# Minibinder design against ribonuclease VapC

The target was ribonuclease VapC from Mesorhizobium.

Target sequence: MIIVDASIFIKLFRYEDDSEQARNLFVKNIADGRAMAAPGILLYEALSAALHYEQSFVMVAKLIAGLREGGFELLEPDMDELAKTQEMATQLSPAGGYPTLNDCVYHAIAINRAATLVTADRRHFAKTKHLGRITLLADWRAD

Starting binder, the initial baseline: MTKKKLKKYVNALKVLVEVIPALGDNDKKHHLAYIKKQNKKLLKEVKDEYPEIRKELEELKKEIEELEKELQ

Predicted complex (target, then binder):
């Protein structure tokens, strides 16, 4: 199972230098029948980005709906995952600073479900890589 | 590539094409180029083995070409 965050998902509707890698992540894992998921906060983070870039909210909803028809899952964190989220968000990282609440939600789900968070957020990666279950998009490879 | 995997791949590309009209022109250009490249690759891979999938890819190719005209 792969967990994706908003830093990855936004690259599907907003062109960035690594958007091709993000498209490859989704297309190749969906084609391979590999489980891909995110918590429901993904929608609101994507809408926040769409608002900032003056892009359609309906387009974001259509993209999510279409990916779900292809097997992409929206998950809810369980109580253990919320406890893990709080634990992670309230500990000072070895790199300094605290990881954000929302980033910790994605990562806690990945840890507790024995999945991997794929992210483009280098700051979250730097703060939390010692916890495992996290990979940068730049380091992700198809089988 | 299996028929099941090919159908899923085609469907993933269709999802990506569906949202392009809502994007800005620069974003449309880059996303269309990606999808066009993947579509050509799949047409070569499917050959004549899966006529229904080939038909879907040819239909997608026409849709890509129409979207490219809108950018010119």
């Amino acid at each position: 199972m792969i967990i994706v965050d908003a830093s990855i998902f936004i690259k599907l509707f907003r062109y960035e230098d690594d958007s091709e890698q993000a498209r490859n992540l989704f297309v190749k894992n969906i084609a391979d029948g590999r489980a891909m998921a995110a918590p429901g906060i993904l929608l609101y983070e994507a809408l926040s980005a769409a608002l900032h870039y003056e892009q359609s909210f309906v387009m974001v909803a259509k993209l999510i709906a279409g990916l779900r028809e292809g097997g992409f899952e929206l998950l809810e964190p369980d109580m253990d995952e919320l406890a893990k989220t709080q634990e992670m968000a309230t500990q000072l990282s070895p790199a300094g600073g605290y990881p954000t609440l929302n980033d910790c939600v994605y990562h806690a789900i990945a840890i507790n479900r024995a999945a991997t968070l794929v992210t483009a957020d280098r700051r979250h990666f730097a703060k939390t890589k010692h916890l495992g279950r996290i990979t940068l998009l730049a380091d992700w490879r198809a089988d | 590539m299996t028929k099941k995997k090919l159908k899923k791949y085609v469907n993933a590309l269709k999802v990506l094409v569906e949202v392009i009209p809502a994007l800005g022109d620069n974003d449309k250009k880059h996303h269309l180029a990606y999808i066009k490249k993947q579509n050509k690759k799949l047409l070569k891979e499917v050959k004549d083995e899966y006529p229904e999938i080939r038909k879907e890819l040819e239909e997608l190719k026409k849709e890509i070409e129409e979207l490219e005209k809108e950018l010119q």

All structures and binding outcomes here were computed, not measured.

## Y9F and N26L

Carrying Y9F and N26L, the binder was predicted to attach less firmly than the baseline. In helix 1, Phe9 covered the target's Val27 and Ala31 as tyrosine had. In helix 2, Leu26 gave up asparagine's faint contact with target Tyr15, and binder Leu16 left target Arg23. These small shifts did not clearly explain the decline.

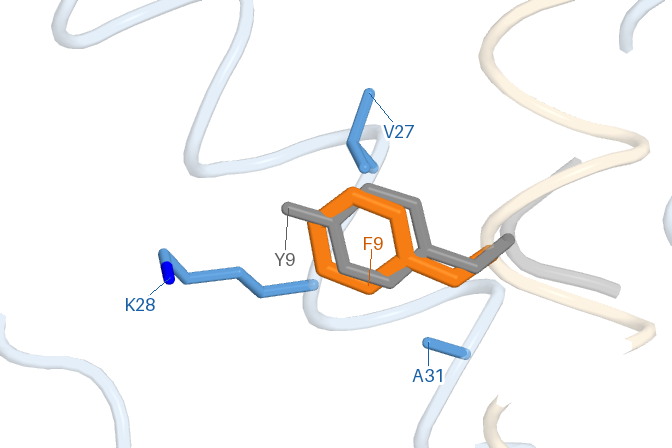
Y9F beside target Val27, Lys28 and Ala31, with the old side chain gray, the new one orange and target residues blue. Throughout, dashed lines are the polar contacts of just the one model drawn; the text goes by what most predictions agree on, which may be fewer bonds.

## K8I and Y34A

Between the baseline and the K8I/Y34A design, the baseline was by far the better predicted binder. The variant could not be placed reliably. Binder Lys8 had only grazed the target, whereas Tyr34 in helix 2 had lain against target Glu20, Arg23 and Asn24, hydrogen bonding to the last. Alanine probably could not fill that space.

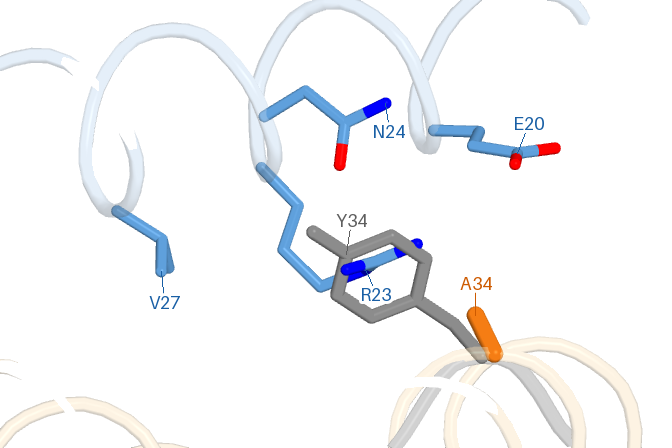
Y34A with target Glu20, Arg23, Asn24 and Val27.

## V19E and A22L

The predicted effect of V19E and A22L was weaker binding. Binder Val19, in helix 1, had rested on target Met59, Lys62 and Leu63, but glutamate kept only Leu63. Leu22 touched Met59 as alanine had, and binder Leu16 lost target Arg23. A charge may have suited this largely hydrophobic patch poorly.

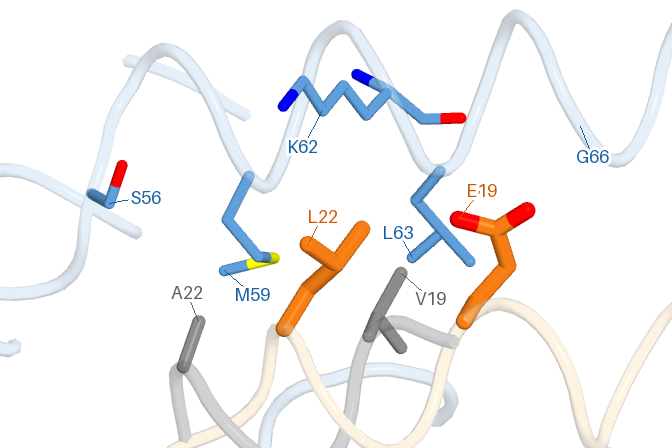
V19E and A22L near target Met59, Lys62 and Leu63.

## D27R and Y34D

With D27R and Y34D, predicted affinity fell sharply, and the modelled binding position was uncertain. Binder Asp27, in helix 2, had formed a salt bridge with target Arg14 and a hydrogen bond to the Tyr15 backbone. Both replacements risked repulsion: Arg27 near target Arg14, and Asp34 near target Glu20.

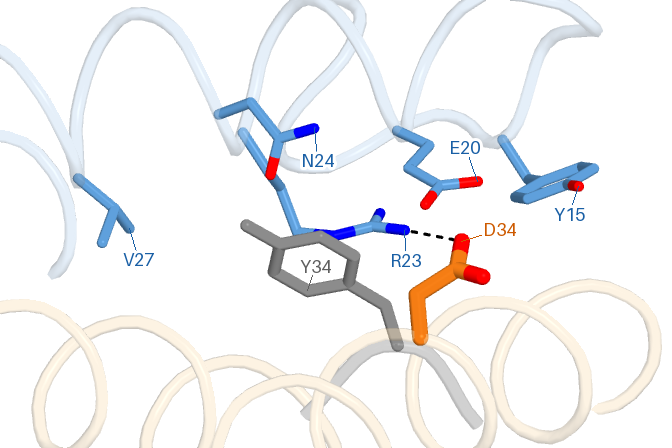
Y34D with target Glu20, Arg23 and Asn24.

## L16F and Q38Y

With L16F and Q38Y, the binder was expected to hold the target less firmly. Leu16 in helix 1 had contacted target Arg23, while Gln38 in helix 2 had just brushed target Asn24. The larger rings may have crowded the interface, but the model was too uncertain to show this.

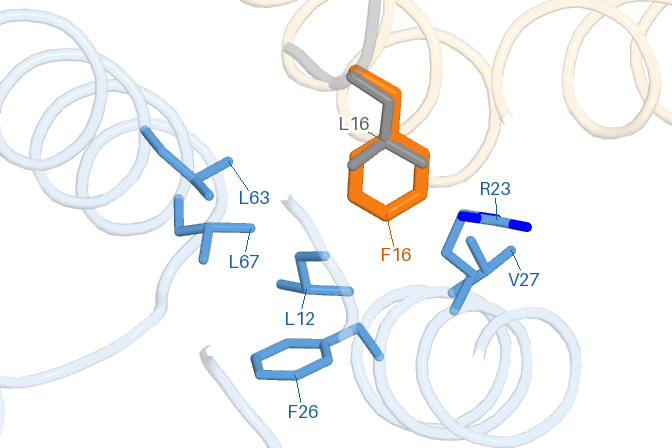
L16F among target Leu12, Arg23, Phe26 and Val27.

## Y9L and H31V

Neither the baseline nor the Y9L/H31V design was clearly the better predicted binder. Leu9 kept target Val27 and traded Ala31 for Ile30. In helix 2, Val31 touched target Phe13, replacing histidine's contact with Leu12 and hydrogen bond to Arg23. New hydrogen bonds from binder Lys5 and Tyr34 to the target's backbone perhaps offset the losses. The baseline was kept.

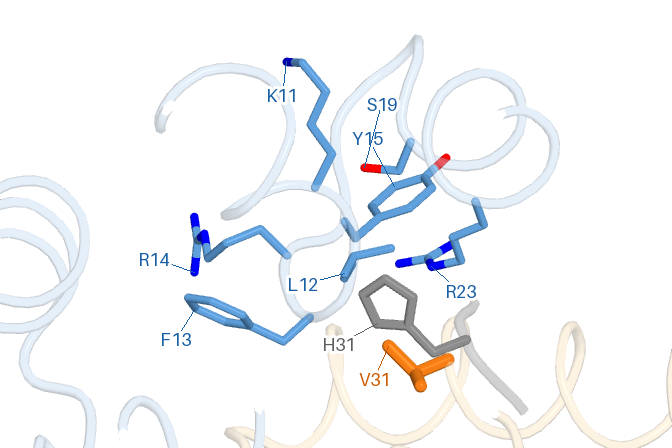
H31V near target Leu12, Phe13 and Arg23.

## V15F and Y34F

V15F and Y34F were predicted to weaken binding. Binder Val15, in helix 1, had fitted against target Gly66 and Leu67, whereas the bulkier phenylalanine met only Gly66. Phe34 preserved tyrosine's packing but, lacking the hydroxyl, lost the hydrogen bond to target Asn24. Either loss could have mattered.

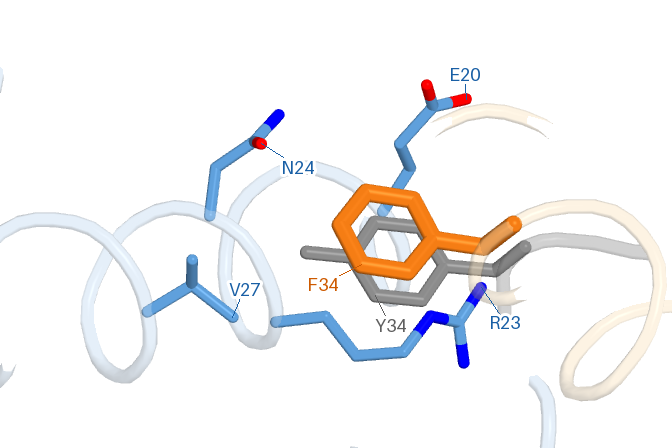
Y34F with target Glu20, Arg23 and Asn24.

## Y9R and D27M

Computed affinity dropped steeply with Y9R and D27M, and no dependable complex emerged. Arg9 put a charge where tyrosine had covered the target's nonpolar Val27 and Ala31. Met27 lacked the carboxylate that had engaged target Arg14 and Tyr15. Both were plausible mismatches.

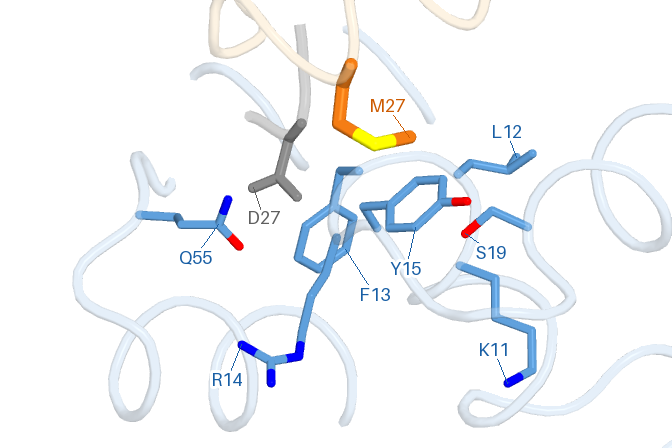
D27M near target Phe13, Arg14 and Tyr15.

## V19T and D27Q

Carrying V19T and D27Q, the binder was predicted to attach less firmly. Thr19 kept target Leu63 and reached Gly66, but left Met59 and Lys62. Gln27 lay along target Phe13, Arg14 and Tyr15 and retained the backbone hydrogen bond, yet a neutral amide could not form the salt bridge. Binder Glu18 also approached the like-charged target Glu69.

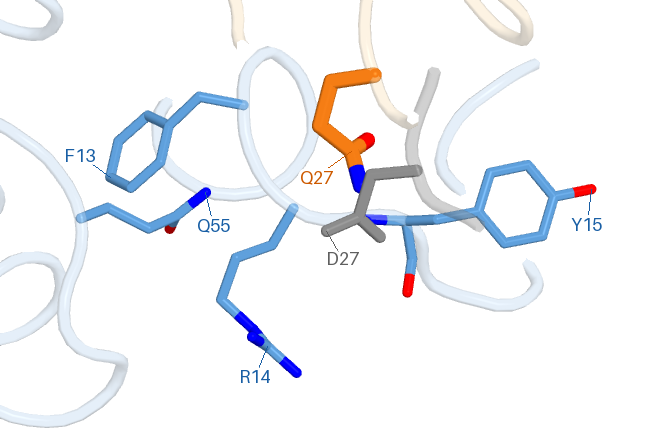
D27Q with target Phe13, Arg14 and Tyr15.

## Y9W and Y34L

The baseline was a better predicted binder than the Y9W/Y34L design. Trp9 added target Lys28 to tyrosine's contacts, but binder Lys5 lost its salt bridge to target Asp32. Leu34 shifted toward target Ser19 and away from Asn24. Binder Gln38 took up a hydrogen bond to Asn24, apparently without making up the difference.

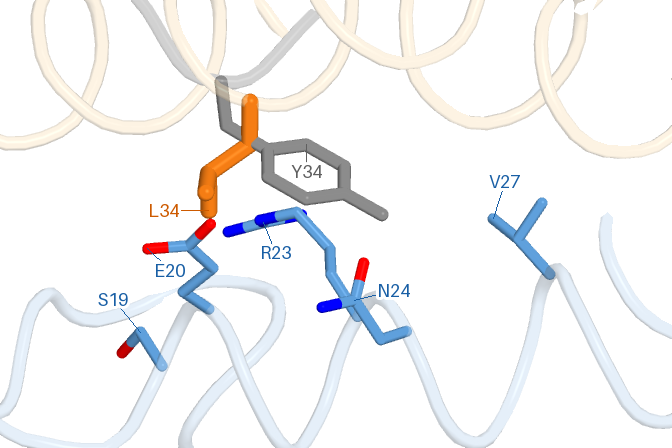
Y34L among target Ser19, Glu20, Arg23 and Asn24.

## K8R and D27E

The predicted effect of K8R and D27E was stronger binding. In helix 1, Lys8 had only skimmed target Ile30, Ala31 and Gly33. Arginine settled against them and hydrogen bonded to the Ile30 and Ala31 backbone, where exposed carbonyls at a helix end can suit a guanidinium group. The longer Glu27 kept the salt bridge to target Arg14 and lay against Arg14 and Tyr15. This design became the baseline.

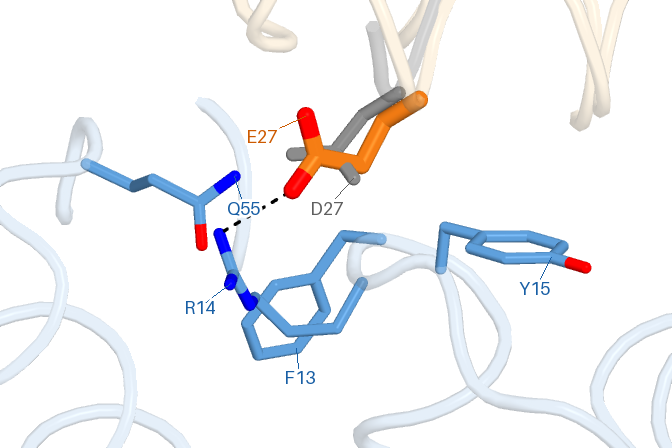
D27E with target Phe13, Arg14 and Tyr15.

## K5M and A22R

Predicted affinity stayed about level with K5M and A22R. In helix 1, Met5 lost lysine's salt bridge to target Asp32. Arg22 kept target Met59 and reached Lys62, bringing like charges together. Gains elsewhere may have compensated: binder Leu23 touched Met59, and His31 hydrogen bonded to the target's Leu12 backbone. Neither replacement was carried forward.

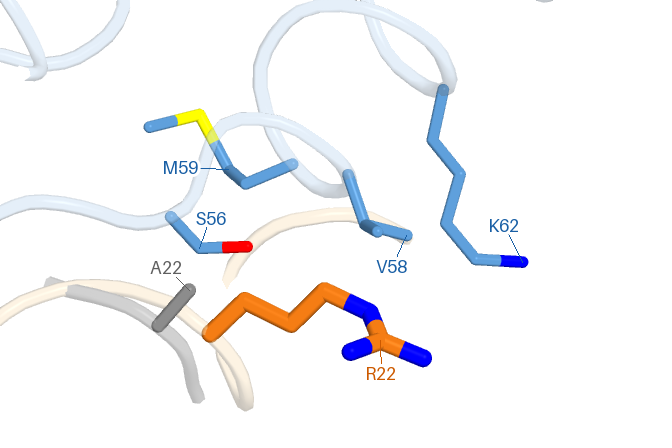
A22R near target Met59 and Lys62.

## V15Q and V19S

With V15Q and V19S, the binder was expected to hold less tightly. Gln15 moved from target Gly66 and Leu67 to Gly70, while Ser19 left Met59 and hardly reached Leu63. Binder Arg8 also lost its hydrogen bond to target Ile30. Polar side chains seemed poor substitutes for valine on this hydrophobic stretch.

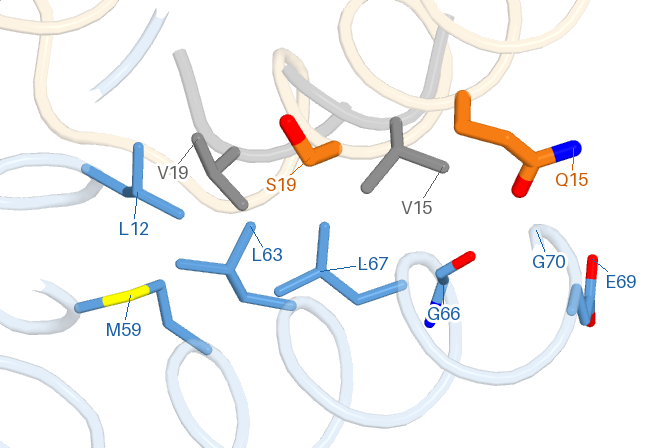
V15Q and V19S facing target Met59, Leu63, Gly66, Leu67 and Gly70.

## K5R and R8Q

Of the baseline and the K5R/R8Q design, the baseline was predicted to bind much better. Arg5 reproduced lysine's contacts, including the salt bridge to target Asp32. Gln8 touched only target Ala31 and made none of arginine's backbone hydrogen bonds. That pointed to position 8, although the replacements were not tested separately.

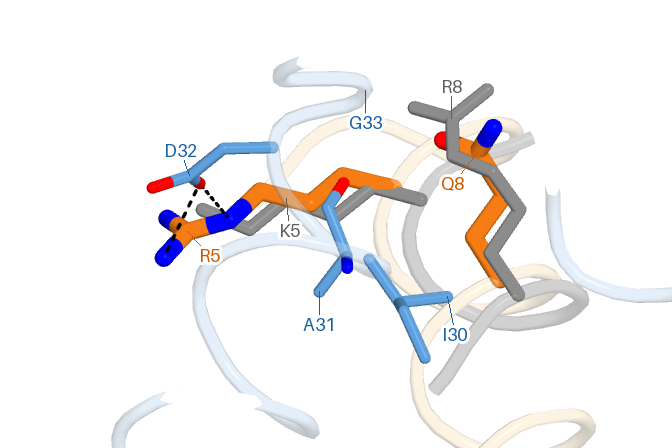
K5R and R8Q beside target Ile30, Ala31, Asp32 and Gly33.

## Y9V and H30Y

Y9V and H30Y were predicted to weaken binding greatly. Val9 still touched target Val27 and Ala31, and Tyr30 in helix 2 met target Tyr15 as histidine had. However, binder Ala12 and Leu13 lost Val27, and Arg8 lost target Gly33. The short, branched valine may have altered how helix 1 sat.

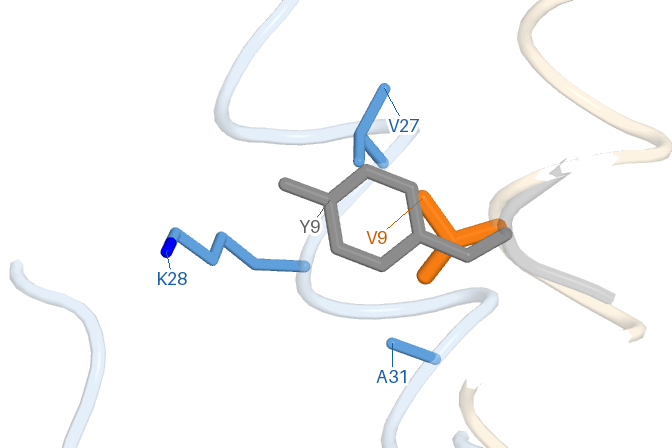
Y9V with target Val27, Lys28 and Ala31.

## L23M and G24R

Computed affinity rose with L23M and G24R, both in the binder's loop. Met23 kept leucine's contact with target Phe13. Gly24 had made no lasting contact, whereas arginine formed a salt bridge with target Glu54, hydrogen bonded to the Tyr53 backbone and lay against Gln55. This new anchor probably outweighed the loss of binder Glu27's salt bridge to target Arg14. The design became the baseline.

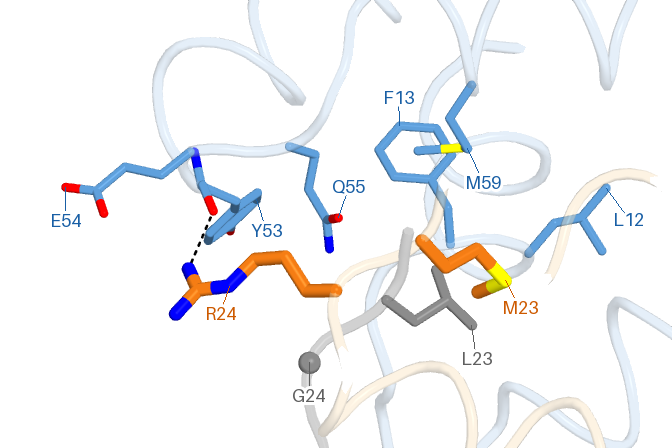
L23M and G24R near target Phe13, Tyr53, Glu54 and Gln55.

## A22G and H31N

Carrying A22G and H31N, the binder was predicted to attach more firmly. Gly22 gave up most of alanine's contact with target Met59, which binder Met23 now reached. The compact Asn31 preserved histidine's hydrogen bonds to target Arg23 and the Leu12 backbone. Glycine may have eased the turn into the loop, but the contacts alone did not explain the gain. Both replacements joined the baseline.

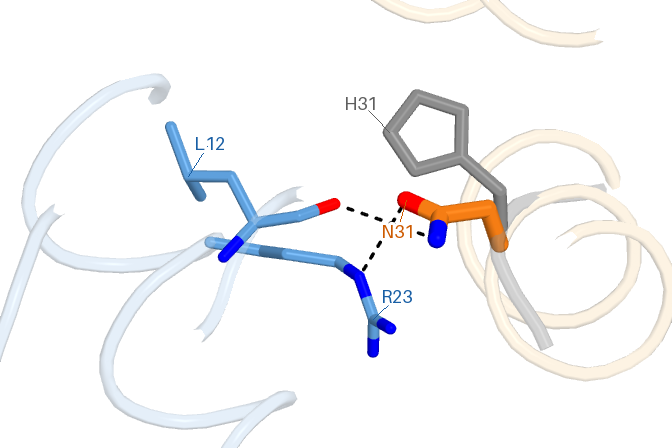
H31N with target Leu12 and Arg23.

## M23L and Y34Q

Against the M23L/Y34Q design, the baseline was much the stronger predicted binder. Leu23 matched methionine's contacts with target Phe13 and Met59. Gln34 kept target Glu20 and Arg23 but lost Asn24, which bonded to binder Gln38 instead. Binder Arg24 and Asn31 also lost hydrogen bonds to the target, suggesting that the disturbance spread, perhaps from the missing ring.

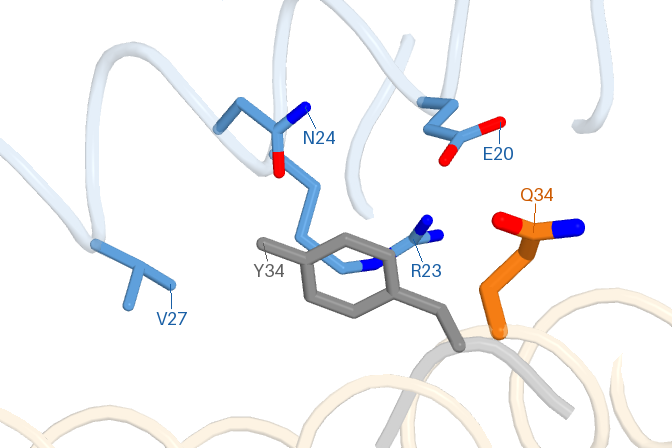
Y34Q with target Glu20, Arg23 and Asn24.

## Y9V and N31Y

The predicted effect of Y9V and N31Y was far weaker binding. Tyr31 exchanged asparagine's hydrogen bonds for others to the backbone of target Lys11, Phe13 and Arg14, and made broad contact nearby. Yet binder Val9, Ala12 and Leu13 all lost target Val27. The losses at positions 12 and 13 echoed the earlier Y9V design, casting suspicion on valine without clearing Tyr31.

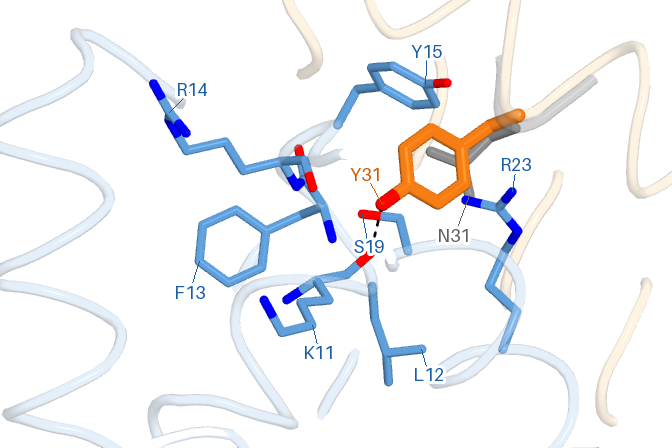
N31Y among target Lys11, Leu12, Phe13, Arg14, Tyr15 and Arg23.

## Final design and what the target favored

The best design carried K8R, A22G, L23M, G24R, D27E and H31N. It was predicted to bind far better than the start, with a confidently modelled interface.

Final sequence: MTKKKLKRYVNALKVLVEVIPGMRDNEKKHNLAYIKKQNKKLLKEVKDEYPEIRKELEELKKEIEELEKELQ

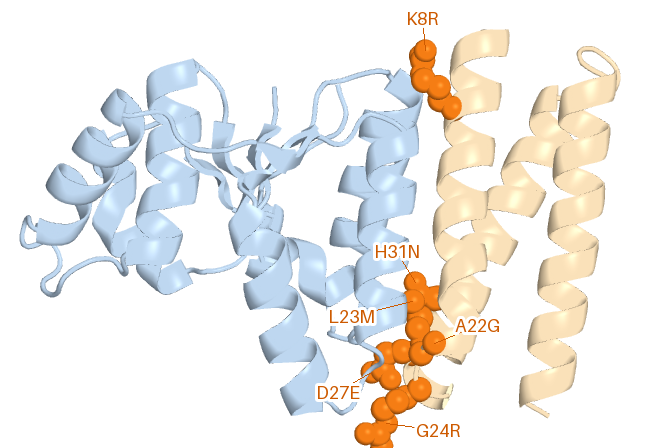
The final complex, with the target pale blue, the binder pale orange and the side chains changed from the start as orange spheres.

In binder helix 1, the predictions favored arginine at position 8, bonding to the backbone of target Ile30 and Ala31. Tyr9, Ala12 and Leu13 covered target Val27, with leucine tolerated at position 9 in one pairing. Small hydrophobic valines suited positions 15 and 19, facing target Gly66, Leu67 and Leu63. Lys5 paired with target Asp32 but appeared replaceable.

Around the loop, they favored Gly22, a hydrophobic residue at 23 against target Phe13 and Met59, and Arg24 beside target Glu54. In helix 2, they favored an acid at 27 for target Arg14, a salt bridge present again in the final model, and asparagine at 31 for target Leu12 and Arg23. Tyr34 supplied both a ring and a hydroxyl for the target's Glu20, Arg23 and Asn24 patch, supported by His30 on target Tyr15 and Lys37 paired with Glu20.

Because replacements came in pairs, these preferences were inferences. The predictions argued against replacing binder Tyr34, removing the negative charge at 27, putting isoleucine or glutamine at 8, putting valine or arginine at 9, and making 15 or 19 polar.